# Fitting a nanobody to a helix and its charged surroundings

How does a binder cover greasy side chains when charged ones lie right beside them? Hydrophobic groups gain from leaving water, while buried charges need partners to replace it. The UPF0102 protein MBAV_006537 from Magnetobacterium poses this problem where a helix meets neighbouring strands.

Target sequence: MVKRLLIGKYGEWVAMGYLKDLGYMIVERNYKNEAGEIDIIARDGQTVVFVEVKTRRSDTFGQPVEAITYRKRKKILNTALLYMQGLTPEPPARFDVISVKLTDNNSSTGYKKTLRHIKDAFEL

Starting nanobody: QVQLVESGGGLVQAGGSLRLSCAASGFDDDIQASAWYRQAPGKEREWVAAIDVDDGDTKYADSVKGRFTISRDNAKNTVYLQMNSLKPEDTAVYYCYVFSGDRYWGQGTQVTVSA

A model of the two together, with the target as the first chain:
């Protein structure tokens, strides 16, 4: 069983719970179309929020969370634009990044989780 | 030891006001978000309001918009819920909630709004 694949899904689950507790509505998870994938689609009131989740374990030499590359940004933008074409009237939209850092807990209770939510991380 | 201590509940007549407080202590990690939930007798716990600690953004359930205000004193690690124009349907146990890597719940404080 590949624990690293489970860590990524766990990070997305943490991010989704955080968004719900802040009053967002979760619309889609792991959305795919011909242009690419988006981890979470949520609503903040009338605004559609496209969320990319980055999950890391903190025991990898203290390396920082990698920035989203220009190519990845374009792929996310194109995926979102196709999603938005199906909505009438077109609502306001934004892109957010949620970074989830998992630190091994010396206790029996699992991971400590550190979350950063970067709103409007890049433009449409 | 993580502690969340709610205060400010009580009995009030309809149209009145209460201010709830939730003091947080013992957290190793930074607090990222605070919220209030409530649970009326025989009903499920429902989300009421939340505040993002980093940018101060606030959100409210439709049933309380315009009447309730969530706020936070970062120096005291305390979140508040100002409840105005109270209605009998606001009667519930109000729970403080904090997200700091994990989810933490307070013990609850009773708010009773009489007609």

All structures and outcomes here are predictions from a structural model, unverified by experiment. Numbering runs sequentially along each chain, without an antibody scheme. Substituted residues always belong to the nanobody and their contact partners to the target. Each mutant is built on, and compared with, the best design so far.

## The loops and the target's strands

We begin with glutamine 32 to glutamate and aspartate 52 to asparagine. In CDR1, Gln32 grazes Tyr18 and Leu115; in CDR2, Asp52 forms a salt bridge with Lys119. Is complex formation predicted to be favoured or disfavoured?

Result: Disfavoured. The model cannot place this mutant confidently. Adding charge beside hydrophobic groups and neutralising a salt bridge could each be costly.

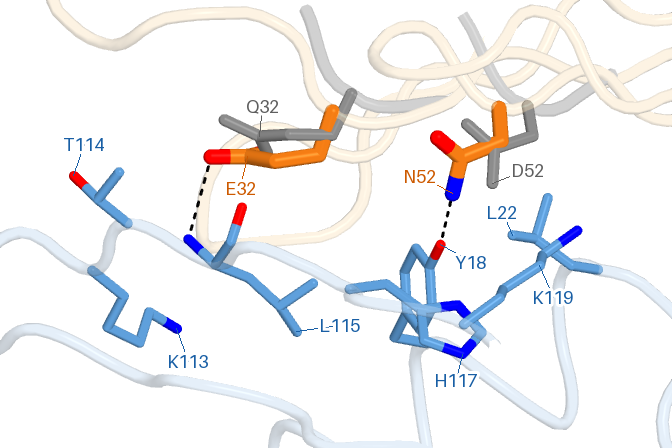
Glutamine 32 to glutamate and aspartate 52 to asparagine near Tyr18, Leu115 and Lys119, with old side chains gray, new ones orange and target residues blue. Each close-up shows one of several predicted models, with close polar atoms joined by dashes; the text goes by what most predictions agree on, which may be fewer bonds.

Neither Asp28 in CDR1 nor Ser100 in CDR3 makes steady contact. How do aspartate 28 to serine and serine 100 to threonine affect the computed favourability of binding?

Result: It goes up, and both are carried forward. Ser28 brushes Lys112, Thr100 makes a backbone-to-backbone hydrogen bond with Leu115, and binder Asp102 gains a hydrogen bond to the backbone of Lys113. Threonine's taste for extended conformations may help, but we cannot divide the credit.

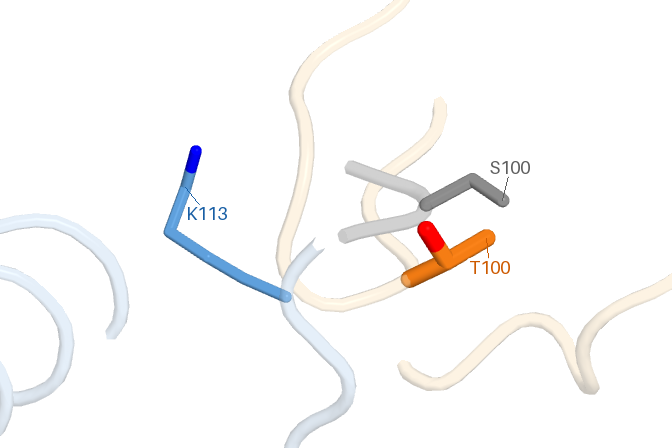
Serine 100 to threonine, with target Lys113.

Next come lysine 59 to leucine and phenylalanine 99 to glutamate. Lys59 rests on Gly23 and Tyr24 and pairs with Asp44, though near the like charge of Lys119. Phe99 lies against Tyr18 and Leu115. Should we expect a downgrade?

Result: Yes, a large one, with no reliable binding arrangement. Losing a salt bridge and putting a carboxylate in a hydrophobic patch are both plausible causes.

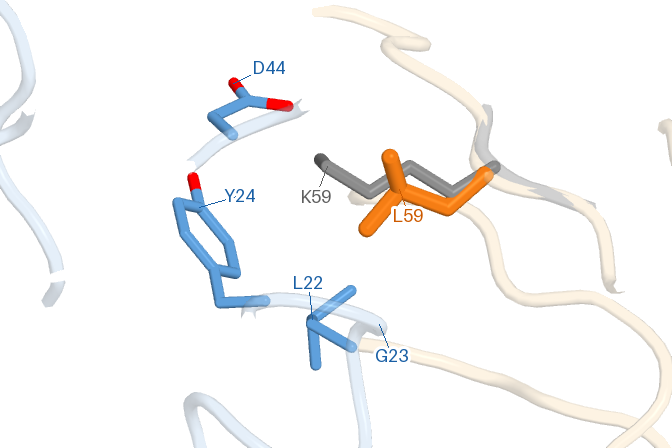
Lysine 59 to leucine, laid onto the earlier pose by target Gly23, Tyr24 and Asp44.

Asp30 forms a salt bridge with Arg116. Arg103 forms one with Asp21 and hydrogen-bonds to the backbone of Gly17. Do aspartate 30 to glutamate and arginine 103 to serine favour or disfavour the modelled complex?

Result: They strongly disfavour it, leaving its geometry uncertain. Glutamate keeps its charge, whereas serine has neither arginine's charge nor its reach. That makes position 103 the likelier culprit, though it is not tested alone.

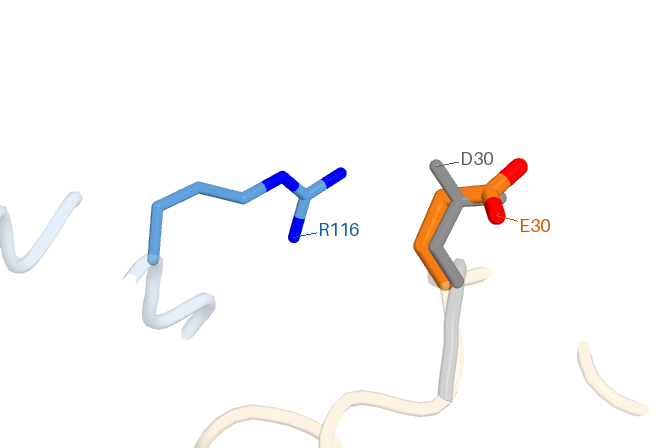
Aspartate 30 to glutamate, laid onto the earlier pose by target Arg116.

Gln32 now packs against Tyr18 and Leu115. What does glutamine 32 to phenylalanine do to the predicted favourability of binding?

Result: It goes down sharply, and no convincing complex emerges. A ring ought to suit these neighbours, so perhaps the interface as it stands cannot accommodate the bulk.

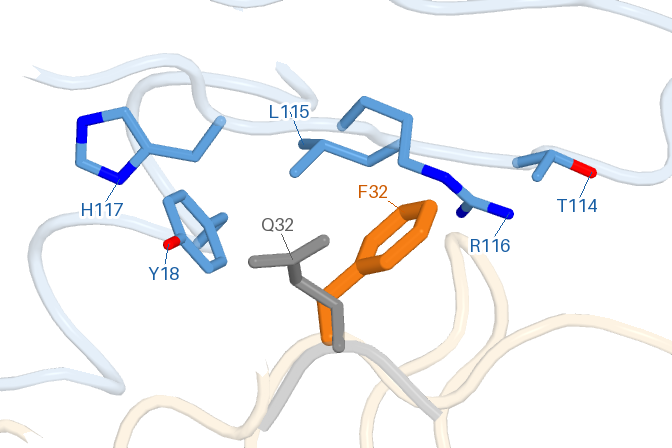
Glutamine 32 to phenylalanine, laid onto the earlier pose by target Tyr18 and Leu115.

Consider aspartate 30 to asparagine with glycine 101 to asparagine. Asp30 pairs with Arg116, while Gly101 skims Val14, Lys113, Thr114 and Leu115. Is this mutant predicted to be a downgrade?

Result: Yes, a severe one, which the model cannot position with confidence. One substitution removes a charge partner, and the other may crowd CDR3 against the target.

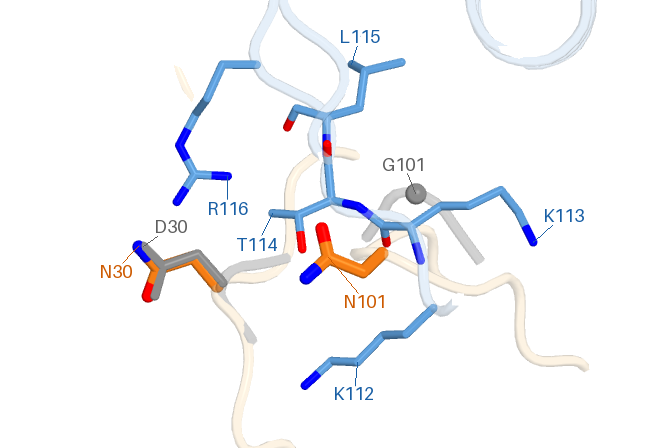
Aspartate 30 and glycine 101 to asparagine, laid onto the earlier pose by target Lys113, Leu115 and Arg116.

## Around the target's Tyr18 and Asp21

Now combine glutamine 32 to phenylalanine with tyrosine 97 to asparagine. Gln32 sits against Tyr18 and Leu115; Tyr97 packs against Asp21 and hydrogen-bonds to it. Is complex formation predicted to be favoured or disfavoured?

Result: Favoured, and we keep both. Phe32 spreads across Tyr18, Lys113, Thr114 and Leu115, while Asn97 only grazes Asp21. Binder Asp52 now hydrogen-bonds to Tyr18 and rests on Leu22, and binder Phe99 reaches Val14. The salt bridges from binder Asp29, Asp30 and Asp52 to Lys112, Arg116 and Lys119, respectively, all disappear.

Phe32 alone fared badly, so its effect depends on position 97. A smaller residue there may let the nanobody settle differently and make room for the ring.

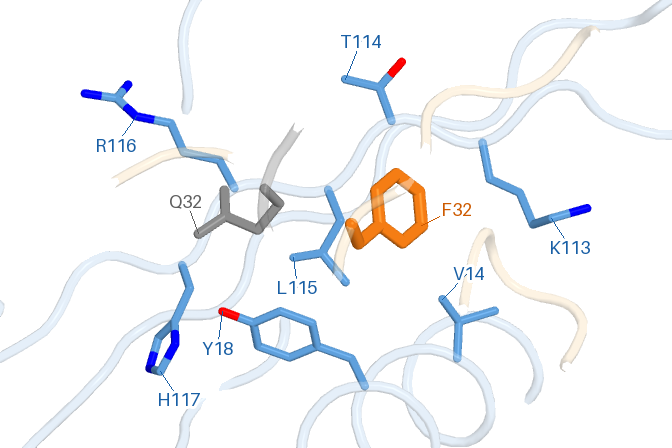
Glutamine 32 to phenylalanine among target Tyr18, Lys113, Thr114 and Leu115.

Phe99 now covers Val14, Gly17, Tyr18 and Asp21, and Gly101 lightly touches Val14 and Lys113. How do phenylalanine 99 to isoleucine and glycine 101 to alanine affect the computed favourability of binding?

Result: It falls steeply, with no dependable placement. Branched isoleucine may fit the helix less well than a flat ring, or alanine may constrain the loop.

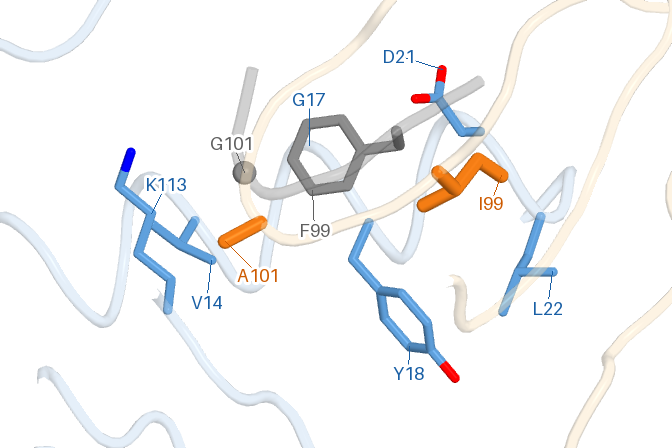
Phenylalanine 99 to isoleucine and glycine 101 to alanine, by target Val14, Gly17, Tyr18 and Lys113.

Ile51 just reaches Leu22, and Asn97 just reaches Asp21. Should we expect a downgrade from isoleucine 51 to serine with asparagine 97 to arginine?

Result: Yes, a large one. Arg97 packs on Asp21 and forms a salt bridge with it, and Ser51 still brushes Leu22, but binder Phe32 loses Tyr18. Arginine's bulk may shift the interface, or serine may weaken the nanobody's own packing. A new salt bridge guarantees nothing.

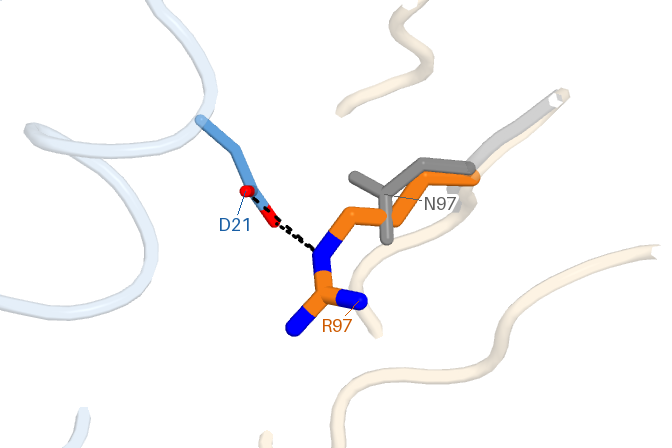
Asparagine 97 to arginine, beside target Asp21.

## The target's Lys119 and helix face

Asp57 in CDR2 forms a salt bridge with Lys119. Does aspartate 57 to tryptophan favour or disfavour the modelled complex?

Result: It disfavours it. Trp57 leans on Lys119, and binder Lys59 loses its packing against Tyr24. Ring contact appears to be a poor exchange for charge pairing here.

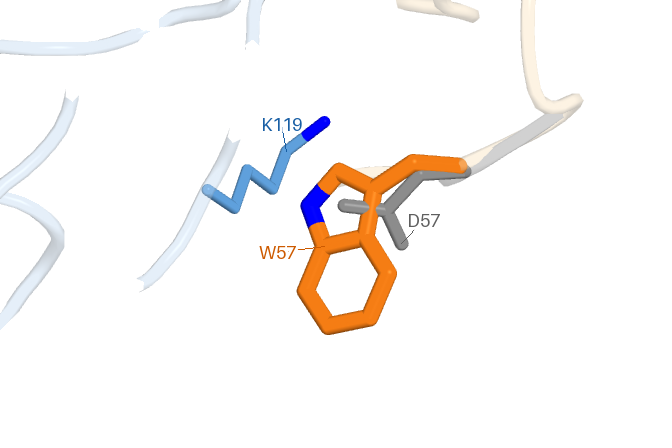
Aspartate 57 to tryptophan, beside target Lys119.

Ala33 packs on Leu22, and Asp57 pairs with Lys119. What happens to the predicted favourability of binding with alanine 33 to lysine and aspartate 57 to glutamate?

Result: It drops heavily, and the model settles on no clear arrangement. A long, charged lysine probably suits the space beside Leu22 poorly, although glutamate's extra length may contribute.

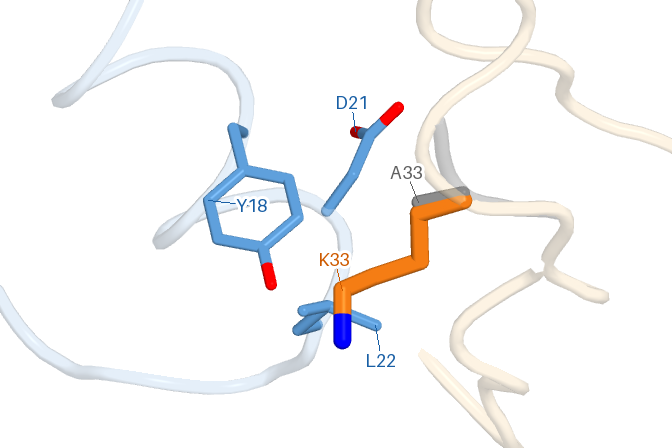
Alanine 33 to lysine, laid onto the earlier pose by target Tyr18, Asp21 and Leu22.

Take phenylalanine 32 to alanine with arginine 103 to glutamate. Phe32 covers Tyr18 and the strand from Lys113 to Leu115, while Arg103 holds Asp21 and the backbone of Gly17. Is this a predicted downgrade?

Result: Yes, a major one, without a trustworthy complex. Alanine gives up the ring's surface, and glutamate would set negative charge against Asp21; either might suffice.

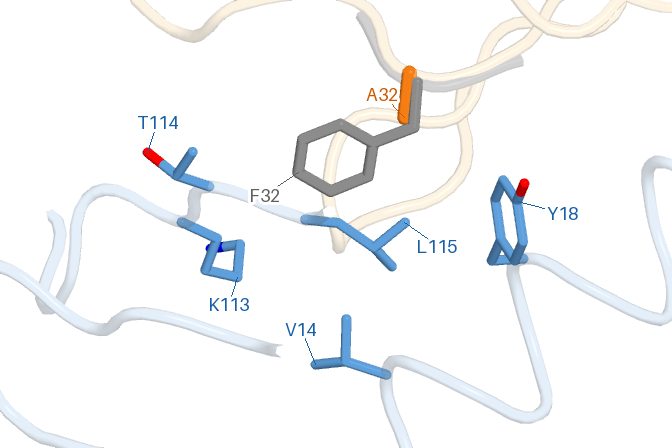
Phenylalanine 32 to alanine, laid onto the earlier pose by target Tyr18, Lys113, Thr114 and Leu115.

Ala33 rests against Leu22. Is complex formation predicted to be favoured or disfavoured by alanine 33 to valine?

Result: Favoured, and valine is carried forward. Val33 packs against Tyr18 and Asp21 as well as Leu22, and binder Asn97 gains a hydrogen bond to Asp21. This compact, nonpolar side chain seems to fill space that alanine leaves open.

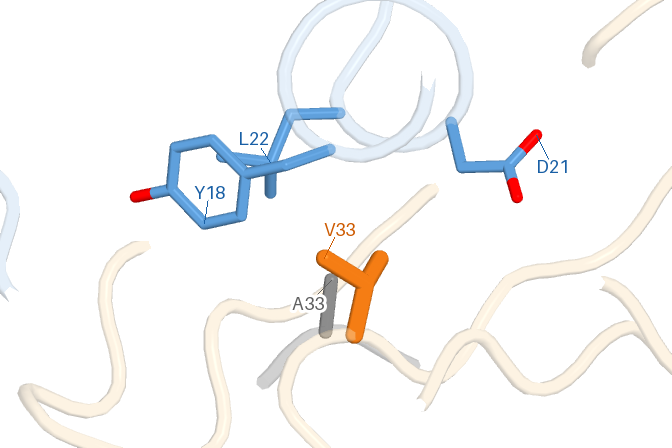
Alanine 33 to valine, with target Tyr18, Asp21 and Leu22.

Asn97 now hydrogen-bonds to Asp21, and Thr100 grazes Lys113. How do asparagine 97 to tyrosine and threonine 100 to tyrosine affect the computed favourability of binding?

Result: It goes far down, and the nanobody's placement becomes uncertain. This restores the combination of Phe32 and Tyr97 that fared poorly earlier, though Tyr100 may add trouble of its own.

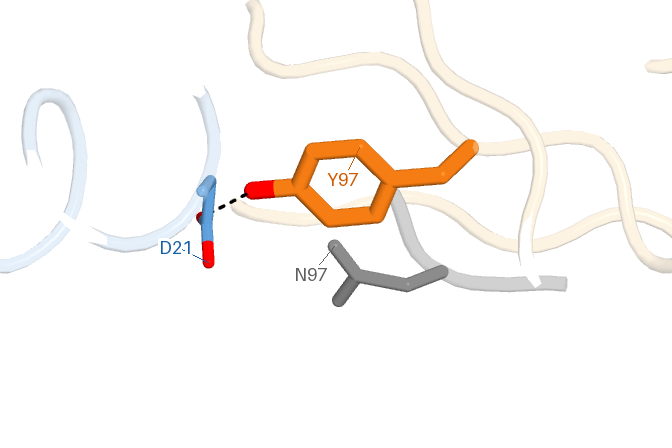
Asparagine 97 to tyrosine, beside target Asp21.

## The loops along the helix

Gly101 makes only glancing contact with Val14 and Lys113. Should we expect a downgrade from glycine 101 to threonine?

Result: Yes, a downgrade. Thr101 packs on both residues, but binder Phe32 loses Lys113. Asparagine and alanine here also appeared in poorer mutants, suggesting that the loop benefits from glycine's small size or flexibility.

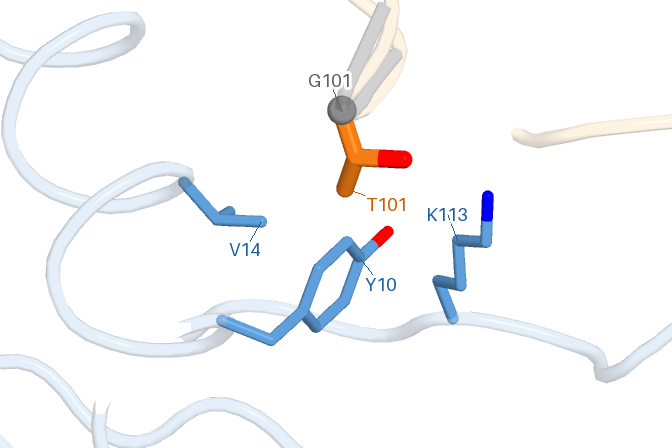
Glycine 101 to threonine, near target Tyr10, Val14 and Lys113.

Phe32 lies along Lys113, Thr114 and Leu115. Does phenylalanine 32 to glutamate favour or disfavour the modelled complex?

Result: It strongly disfavours it. Glu32 merely brushes Leu115, and although binder Phe99 picks up that leucine, binder Asp52 loses its hydrogen bond to Tyr18. With Asn97 in place, this position apparently needs a broad nonpolar surface.

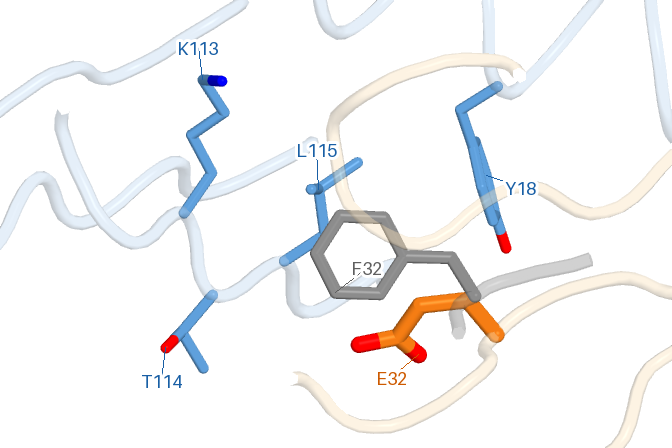
Phenylalanine 32 to glutamate, among target Tyr18, Lys113, Thr114 and Leu115.

Ile51 has only marginal contact with Leu22. How does isoleucine 51 to leucine affect the predicted favourability of binding?

Result: It is essentially unaffected, and isoleucine stays. Leu51 touches Leu22 just as lightly, as we might expect from similar side chains that hardly meet the target.

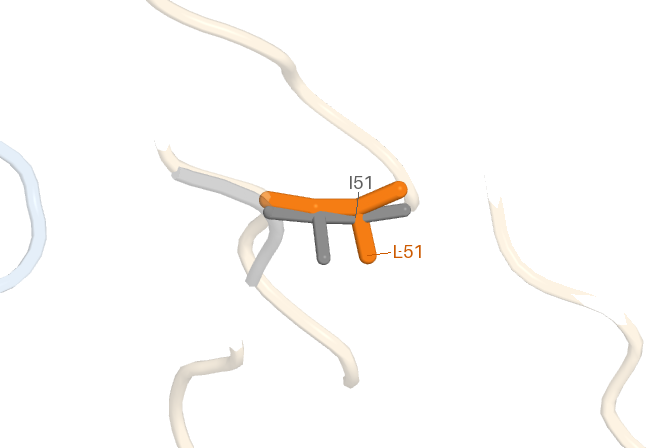
Isoleucine 51 to leucine, with no target residue close enough to draw.

Lys59 packs on Tyr24 and pairs with Asp44, still near Lys119; Phe99 covers Val14, Gly17, Tyr18 and Asp21. Are lysine 59 to histidine and phenylalanine 99 to histidine together a predicted downgrade?

Result: Yes. His59 rests on Leu22, without the salt bridge. His99 packs on Val14, Gly17 and Tyr18 and hydrogen-bonds to the backbones of Val14 and Tyr18, while binder Asn97 loses its bond to Asp21. The new polar contacts apparently do not repay the losses, but neither substitution can be blamed alone.

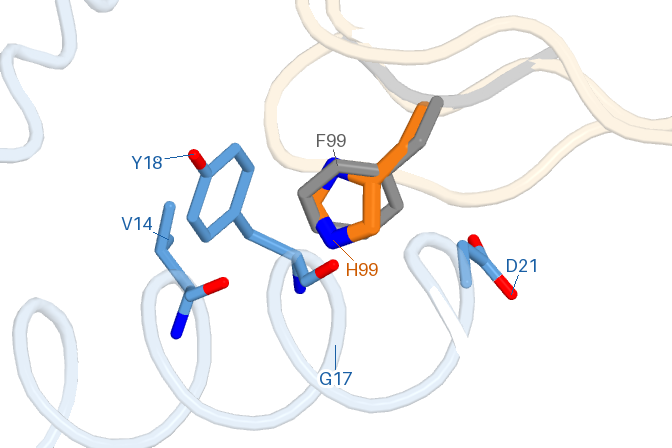
Phenylalanine 99 to histidine, against target Val14, Gly17, Tyr18 and Asp21.

## What this target wants from a binder

The best design overall carries Ser28, Phe32, Val33, Asn97 and Thr100. It is predicted to bind far better than the starting nanobody, with a confidently modelled interface.

Final nanobody: QVQLVESGGGLVQAGGSLRLSCAASGFSDDIFVSAWYRQAPGKEREWVAAIDVDDGDTKYADSVKGRFTISRDNAKNTVYLQMNSLKPEDTAVYYCNVFTGDRYWGQGTQVTVSA

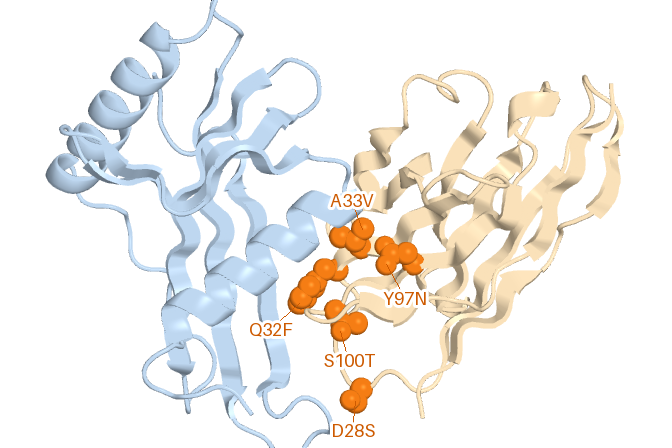
The final complex, with the target pale blue, the binder pale orange and side chains that differ from the start as orange spheres.

The predictions favour a fitted, nonpolar centre. Binder Phe99 lies on the target helix from Val14 to Asp21, Val33 fills in beside Tyr18 and Leu22, and Phe32 covers the strand from Lys113 to Leu115. That last ring is favoured in company with the compact Asn97.

They also favour polar partners around this centre. Target Asp21 is held by binder Arg103, Asn97 and the framework's Tyr37, with Trp47 bonding to its backbone; the framework pair is never varied. Binder Asp52 hydrogen-bonds to Tyr18, while binder Asp57, Lys59 and Asp102 pair with target Lys119, Asp44 and Lys113, respectively.

The predictions argue against charge at binder position 32, replacing Gly101, and trading Asp57 for a bulky ring. Less certainly, because these substitutions come in pairs, they discourage charge at 33 or 99, bulk at 97 alongside Phe32, and losing the positive charge at 59 or 103.